# Nanobody design against a Chloroflexota DUF2203 domain-containing protein

Target sequence: MAKIFFTLEEAQGYINWLEEEFGAIQSLQNKINELDEKIQKVESGISLNGGGPISEQISNYSNERDDIFRLVEEKIDSIHQRGILVKSIEHALVDFPSILENKEIYLCWHGGEDEILYWHEVDVGFSGRRPL

Starting nanobody: QVQLQESGGGLVQAGGSLRLSCAVSGSSLSDYVYGWYRQAPGKQREFVASITPRDGPFYRDSVKGRFTISRDNAKNTVYLQMNSLKPEDTAVYYCNAWEDDGSQYILYPSYWGQGTQVTVSS

The predicted pose of the binder on its target:
């Protein structure tokens, strides 16, 4: 797919949607963490009890975890399909490819910022963000 | 191995101030993006502020003008000065560190402290 370049106005239009998507991703990751804790707890019981029907419990938890993991991947793919670059899931950090003075730059957004206020060169990350 | 220990939380009246500290061990402050996040009961963890080796600070809009993130390289400590506190600032506050290597999107290990409770009464 051809690279998509955003104006500031176009990129601003995505902020509310991105907040919703990263909020949903965080909820799914919390569920993954809960399932991992359940698996670990059952595995500790298997170590003490010697196995049996407990291995079916681990399989069921693992399948549920994998299904949720696929949902997270689908949400990330949806963001990428719009031409938005996810830099960090945990920090809700994205870049929008854009053009400034005939040069490709990234408009940079961090979850919790109400609007896009920063940009950086394509070979620089979050640490090098400059005000617009 | 980076380790982060928060301190400075407590109970404070609305309009008051607190300063949170995050003592960092196992790394220098120049190696990571350091930040503060908070989580109120029943809510998702949310970004508050961050500071980088080169630039920043950056803030969640609802705390701009009230909160200031800073660092003291000699003490290897990151601070969050919180002024004009409101009941909605009540949360567990977490210190966080992560490496910004400029890559497009890769899950990097992130380090979290255990949190410090801030409670703002009206």
């Amino acid at each position: 797919m051809a690279k998509i370049f955003f104006t500031l106005e176009e990129a601003q239009g995505y902020i509310n949607w991105l907040e919703e998507e990263f909020g949903a991703i965080q909820s799914l990751q919390n569920k993954i963490n809960e399932l991992d804790e359940k698996i670990q707890k059952v595995e500790s019981g298997i170590s003490l009890n010697g196995g049996g029907p407990i291995s079916e419990q681990i399989s069921n938890y693992s399948n549920e975890r994998d299904d949720i993991f696929r949902l997270v991947e689908e949400k990330i793919d949806s963001i990428h399909q719009r031409g938005i670059l996810v830099k960090s899931i945990e920090h809700a950090l994205v870049d929008f490819p854009s053009i400034l003075e005939n040069k490709e730059i990234y408009l940079c957004w961090h979850g919790g910022e109400d609007e896009i206020l920063y940009w950086h060169e394509v070979d620089v990350g979050f640490s090098g963000r400059r005000p617009l | 191995q980076v380790q982060l220990q928060e301190s400075g939380g407590g109970l404070v009246q609305a309009g008051g101030s607190l300063r949170l500290s995050c003592a960092v061990s196992g790394s220098s402050l120049s190696d990571y993006v350091y930040g503060w996040y908070r989580q109120a009961p029943g809510k998702q963890r949310e970004f508050v502020a961050s500071i980088t080796p080169r630039d920043g600070p950056f803030y969640r809009d609802s705390v701009k003008g009230r909160f200031t993130i800073s660092r003291d390289n000699a003490k290897n400590t990151v601070y969050l000065q919180m002024n004009s506190l409101k009941p909605e600032d009540t949360a567990v506050y977490y210190c966080n560190a992560w490496e910004d290597d400029g890559s497009q999107y890769i899950l990097y290990p992130s380090y979290w402290g255990q949190g410090t409770q801030v409670t703002v009464s009206s």

## The site

The nanobody faces a mostly loop-built surface of the DUF2203 protein. Its CDRs gather around target Phe126 and Ser127 and reach Val86, Lys87, Glu90, His91 and Leu93. Its framework meets target His110, the Gly112–Asp114 loop and a helix carrying Gly23, Gln26 and Ser27. Numbering is sequential along each chain, with no antibody scheme.

All structures and binding outcomes here are computed predictions, not measurements. Each variant is built on and compared with the reference, the best design up to that point.

## Y105G

The Y105G form is predicted to perform on a par with the reference, the starting nanobody. In CDR3, Tyr105 lies against target Val86 and Lys87, whereas glycine only grazes Lys87. Framework Gln44 also loses its hydrogen bond to target Ser27. The ring appears to add little, and the reference stays.

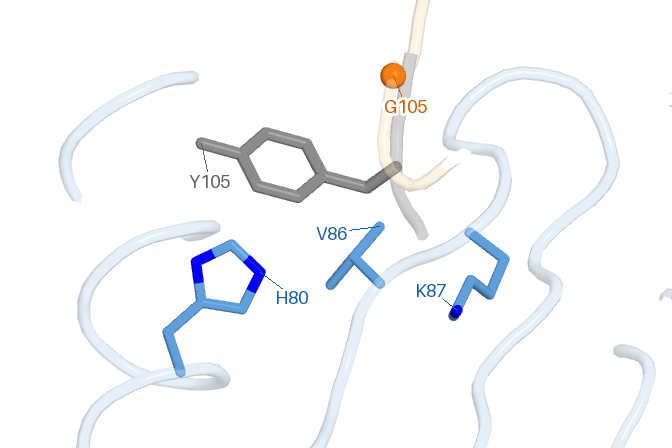
Y105G beside target His80, Val86 and Lys87, with the old side chain gray, the new one orange and target residues blue. Only one of the repeated predictions is pictured each time, with dashes for its possible hydrogen bonds; the description keeps to bonds found in a majority of the models.

## W98I/G102Y/Y105L

If W98I/G102Y/Y105L is tested, it should come out far behind the reference. No reliable pose emerges, so the new contacts are unknown. Of these CDR3 residues, Trp98 has the broadest role, covering target His91, Leu93 and Phe126, while Gly102 only brushes Lys87 and Gly125. Losing the large indole is a plausible cause, though the three mutations are not separated.

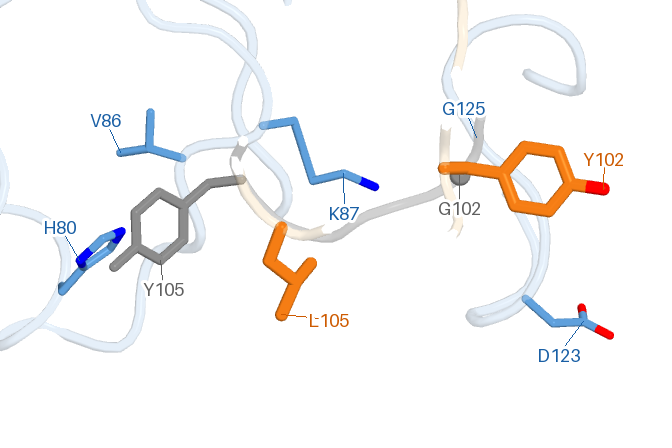
Y105L and G102Y laid onto the reference pose, near target Val86, Lys87, Asp123 and Gly125.

## R54G/W98R/Y105H

R54G/W98R/Y105H is a large predicted regression, again without a dependable pose. Arg54 in CDR2 only skims target Ser127, whereas W98R puts a flexible, charged chain where a flat ring meets target Leu93 and Phe126. That mismatch may be responsible, but Tyr105 changes too.

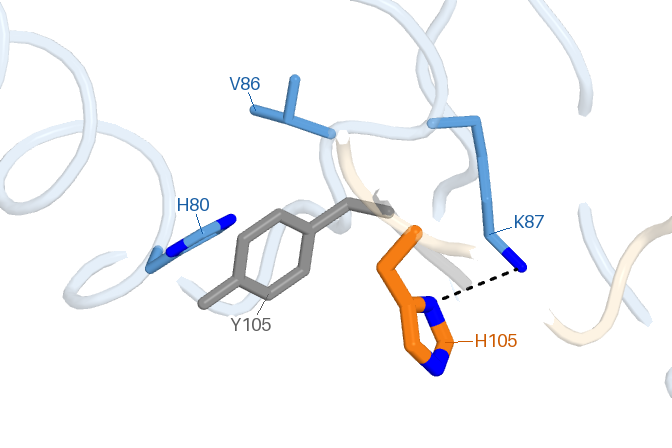
Y105H near target His80, Val86 and Lys87.

## R54G

When R54G is modeled alone, the complex is stabilized, and this variant becomes the reference. Arginine's faint contact with target Ser127 disappears, glycine makes no lasting contact, and binder Tyr105 eases off target Lys87. These contacts do not explain the gain. The result does suggest that the preceding variant suffers from its CDR3 mutations.

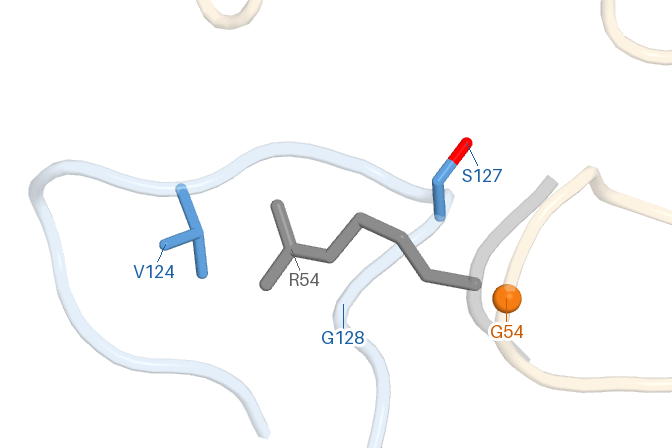
R54G near target Val124, Ser127 and Gly128.

## T52I/P53N

Two changes are made to CDR2, T52I/P53N, and predicted binding declines sharply. Ile52 rests on target Phe126 and Ser127 just as threonine does, and Asn53 gives up proline's marginal contact with Ser127. So small a difference does not account for the drop. Extra bulk at 52 or loss of the proline's rigidity could matter.

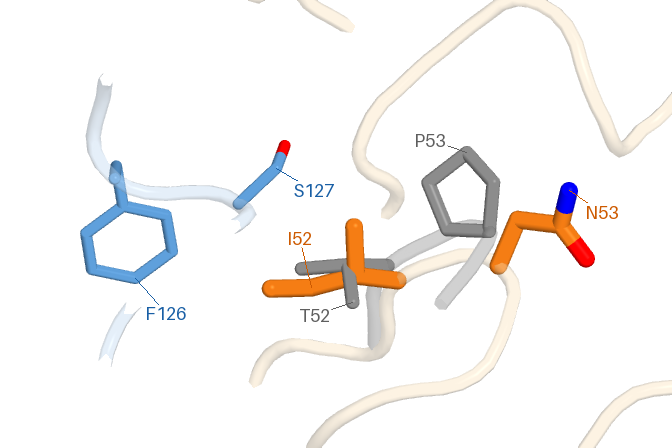
T52I/P53N beside target Phe126 and Ser127.

## Y105G/I106V/L107F

The prediction places Y105G/I106V/L107F level with the reference, which is retained. Position 105 remains on the fringe near target Lys87. Val106 settles against target Ile89, replacing isoleucine's light touches on Lys87, Ser88 and Leu93, and neither residue at 107 holds a contact. This stretch of CDR3 seems adaptable.

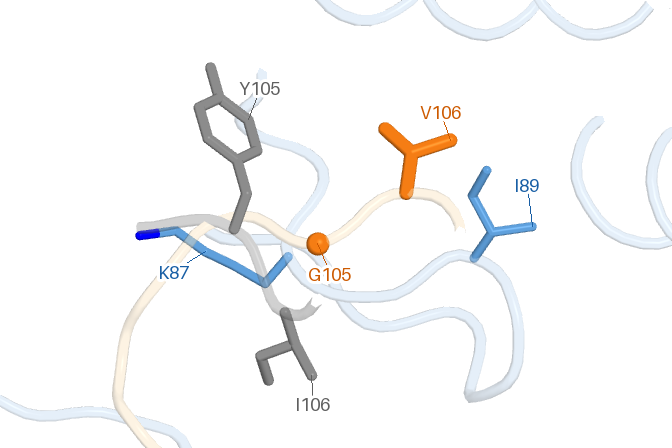
I106V and Y105G near target Lys87 and Ile89, with the old binder laid onto the new pose.

## V33N/F58S/S110D

The V33N/F58S/S110D form is predicted to perform far worse than the reference. In CDR1, Asn33 keeps valine's contact with target Phe126 and adds Ser127, but brings a polar amide to an aromatic surface. In CDR2, Phe58 lies against target Tyr118, Phe126 and Arg129, and serine trades that packing for hydrogen bonds to Glu113 and Arg129.

In CDR3, Ser110 hydrogen-bonds to target Glu90. Aspartate bonds to His91 instead and leaves two negative charges close together. Contacts shift elsewhere too, with binder Asp100 losing its bond to the target Ser127 side chain. Lost aromatic packing and charge repulsion are both plausible costs.

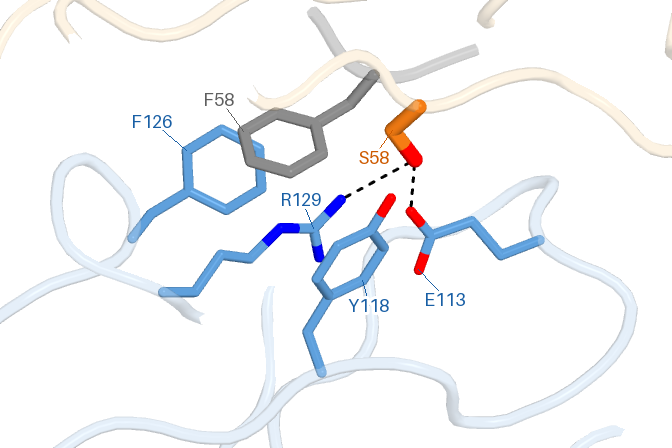
F58S among target Glu113, Tyr118, Phe126 and Arg129.

## Y34T/G102P/I106V

If Y34T/G102P/I106V is tested, it should come out ahead, so it becomes the reference. Position 34 in CDR1 has no stable target contact before or after. Pro102 sits against target Val124, where glycine only brushes Gly125. Val106 forms a backbone-to-backbone hydrogen bond with target Lys87, and binder Tyr105 packs against that lysine again. Proline may both add nonpolar contact and stiffen CDR3, but no single mutation can be credited.

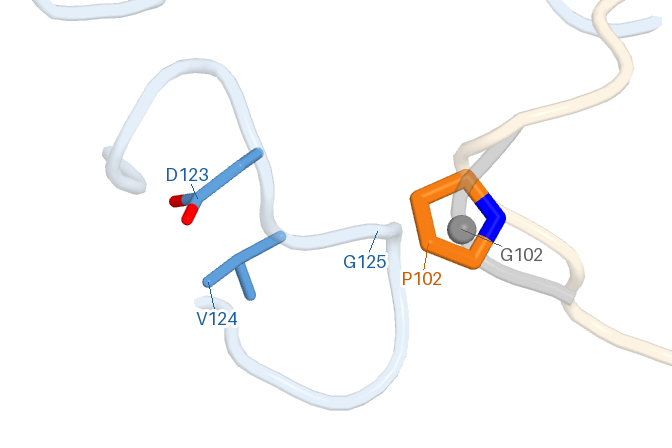
G102P beside target Asp123, Val124 and Gly125.

## T52S/D100F/Y105P

T52S/D100F/Y105P is a large predicted regression, with no trustworthy pose. In the reference, CDR3 Asp100 lies against target Gly125 and Phe126 and hydrogen-bonds to the backbone of Phe126 and Ser127 and to the Ser127 side chain. A phenyl ring cannot make these bonds. Trimming Thr52 beside target Phe126, or constraining the backbone at 105 beside Lys87, could also contribute.

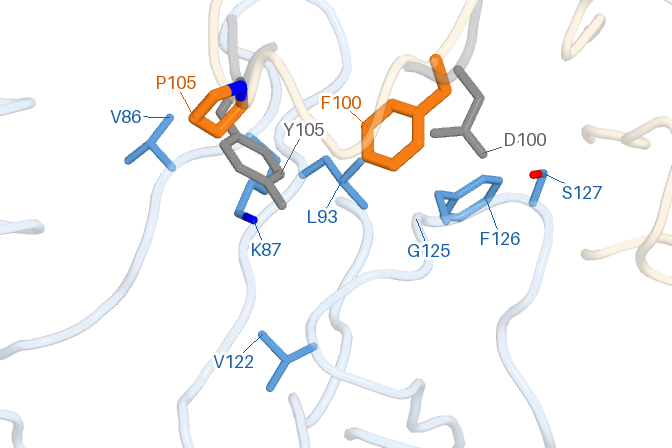
D100F and Y105P with target Val86, Lys87, Gly125, Phe126 and Ser127.

## P57T/Y105G

When P57T/Y105G is modeled, the complex is stabilized, and both mutations enter the reference. Position 57 in CDR2 holds no target contact as either residue, and Gly105 reduces packing on target Lys87 to a glancing touch. The gains are elsewhere: binder Trp98 hydrogen-bonds to target His91, and binder Val106 meets target Val86. The loops may be settling differently. Y105G is neutral in the starting design, so the benefit could come from P57T or from the changed context.

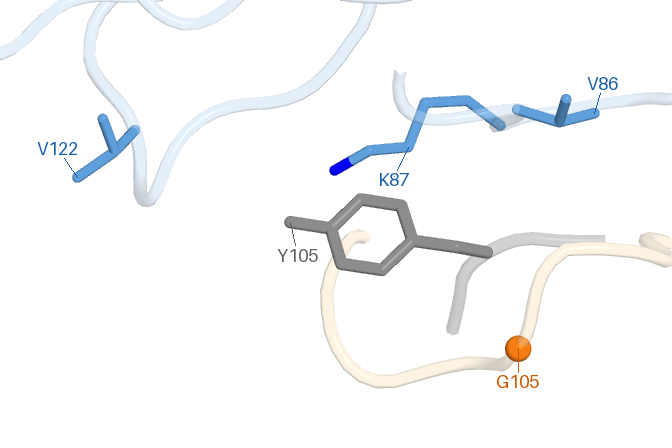
Y105G near target Val86, Lys87 and Val122.

## D100A

A single change, D100A, brings a steep decline in predicted binding. Alanine loses all of aspartate's hydrogen bonds to target Phe126 and Ser127 and scarcely reaches either. The binder's Trp98 bond to His91, Val106 contact with Val86 and Asp61 contact with Glu113 also go. A short carboxylate suits a loop offering backbone NH groups and a hydroxyl, and it probably anchors CDR3. This also fits the outcome of the variant containing D100F.

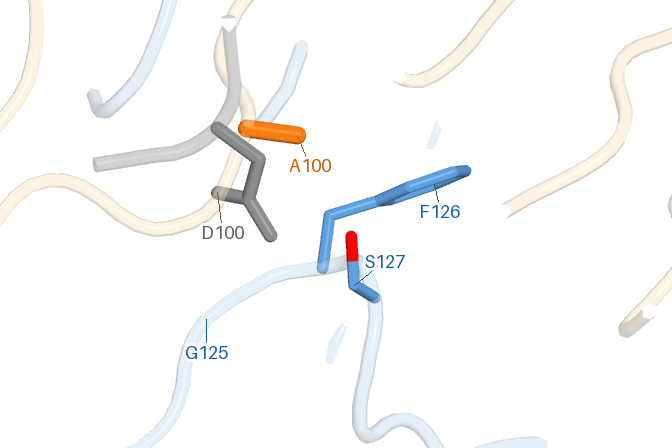
D100A beside target Gly125, Phe126 and Ser127.

## V33L/N96S/P102I

The prediction places V33L/N96S/P102I far below the reference and yields no convincing pose. In the reference, Val33 sits against target Phe126, CDR3 Asn96 skims target His91, and Pro102 meets target Val124. Leucine may crowd Phe126, or isoleucine may loosen a loop shaped by proline. The cause remains unresolved.

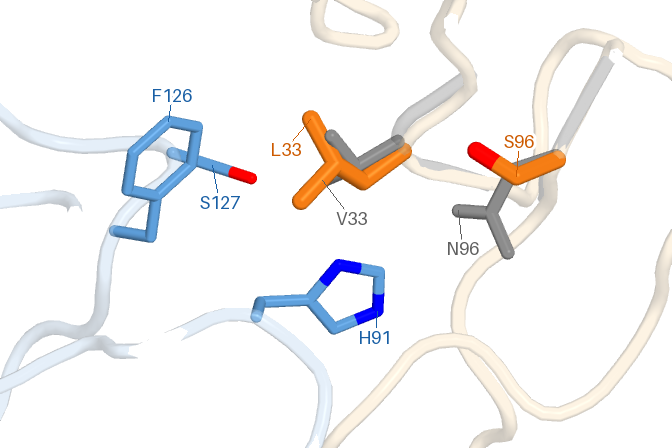
V33L and N96S laid onto the reference pose, near target His91, Phe126 and Ser127.

## W98D

The W98D form is predicted to perform far worse than the reference. Aspartate still touches and hydrogen-bonds to target His91 but no longer reaches Leu93 or Phe126. Binder Leu107 takes up contact with both, while binder Asp100, Pro102 and Val106 lose packing on target Phe126, Val124 and Val86, respectively. The hydrogen bond alone seems insufficient. A need for broad aromatic coverage would also fit the variants carrying Ile98 and Arg98.

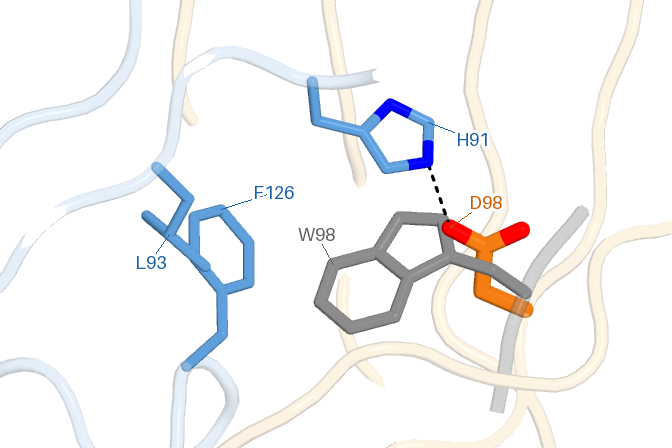
W98D among target His91, Leu93 and Phe126.

## F58Y/G105R/L107M

If F58Y/G105R/L107M is tested, it should come out level with the reference, so it is not carried forward. Tyr58 preserves the ring's contacts with target Tyr118, Phe126 and Arg129, and Met107 takes over leucine's contact with Ile89. Arg105 only skirts target Val86 and Lys87, and binder Val106 loses its packing on Val86. Like-for-like swaps and a peripheral charge appear to be tolerated.

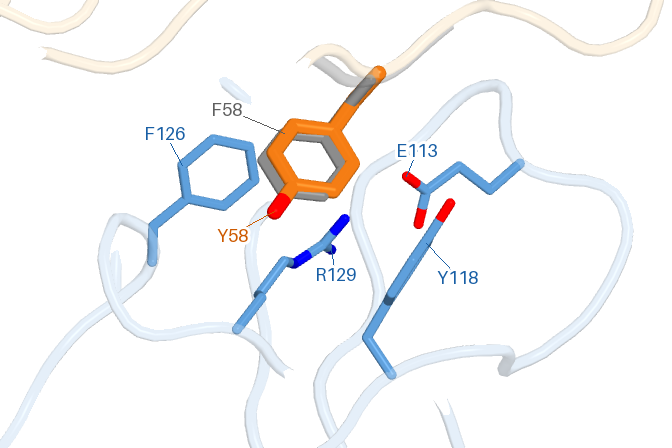
F58Y among target Glu113, Tyr118, Phe126 and Arg129.

## S110H

S110H is a predicted regression from the reference. Binder Ser110 hydrogen-bonds to both target Glu90 and His91. Histidine keeps the bond to Glu90 and lies against it, but loses His91. A small, uncharged hydroxyl probably bridges this pair better than either a bulky ring or the aspartate tried earlier.

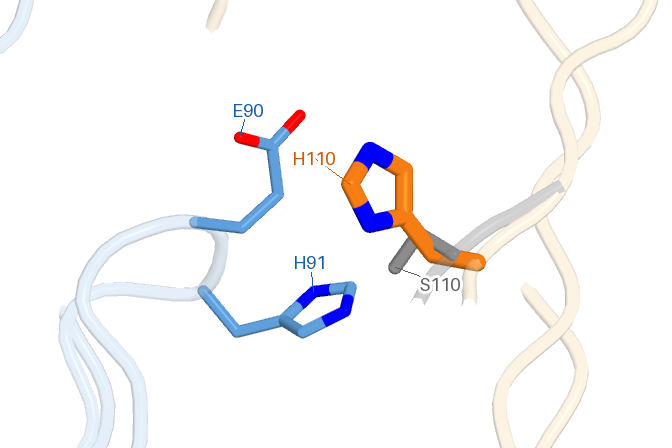
S110H beside target Glu90 and His91.

## F58Y/V106I

When F58Y/V106I is modeled, the complex is about as stable as before, and the reference stands. Tyr58 again matches phenylalanine's contacts, and Ile106 reaches target Ile89 as well as Val86. Binder Pro102 gains contact with target Asp123 and Ser110 gains a backbone bond to Glu90, while Trp98 loses its bond to His91. These changes may offset one another.

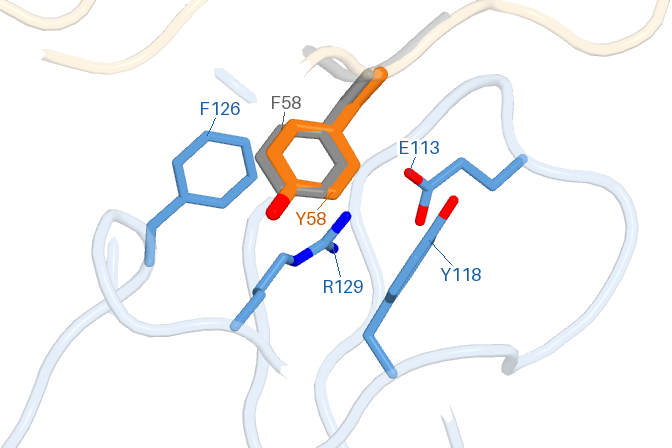
F58Y with target Glu113, Tyr118, Phe126 and Arg129.

## The final design

The best design carries Y34T/R54G/P57T/G102P/Y105G/I106V. It is predicted to bind far better than the starting nanobody, and its interface is modeled with confidence.

Final sequence: QVQLQESGGGLVQAGGSLRLSCAVSGSSLSDYVTGWYRQAPGKQREFVASITPGDGTFYRDSVKGRFTISRDNAKNTVYLQMNSLKPEDTAVYYCNAWEDDPSQGVLYPSYWGQGTQVTVSS

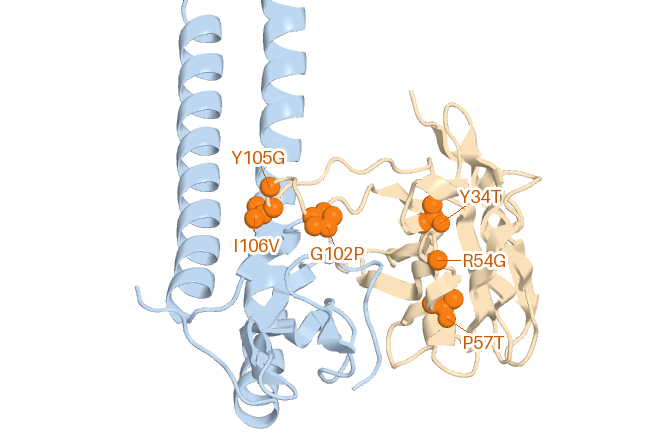
The final complex, with the target pale blue, the binder pale orange and side chains that differ from the start as orange spheres.

## What this target wants

The predictions favor a binder that surrounds target Phe126 and hydrogen-bonds to its loop. The clearest preferences are Trp98, spanning target His91, Leu93 and Phe126, and Asp100, bonding to Phe126 and Ser127. Small, neutral Ser110 suits target Glu90 and His91. Evidence from combined mutations also supports an aromatic ring at 58, either Phe or Tyr, and keeping Val33, Thr52 and Pro53.

Around this core, the models favor Gly54 and, less certainly, Pro102 against target Val124. Hydrophobic residues at 106 and 107 suit target Val86 and Ile89, while 105 needs no large side chain. The framework also contributes, though it is never varied: Tyr37 meets target His91, Trp112 meets Glu90, Gln44 and Arg45 hold the helix, and Phe47, Arg60 and Asp61 contact the His110–Asp114 stretch.

The predictions argue against removing the aromatic surface at 98, putting a nonpolar residue at 100, or adding bulk at 110. A negative charge beside target Glu90 and a small polar residue at 58 are also suspect, although they appear only together.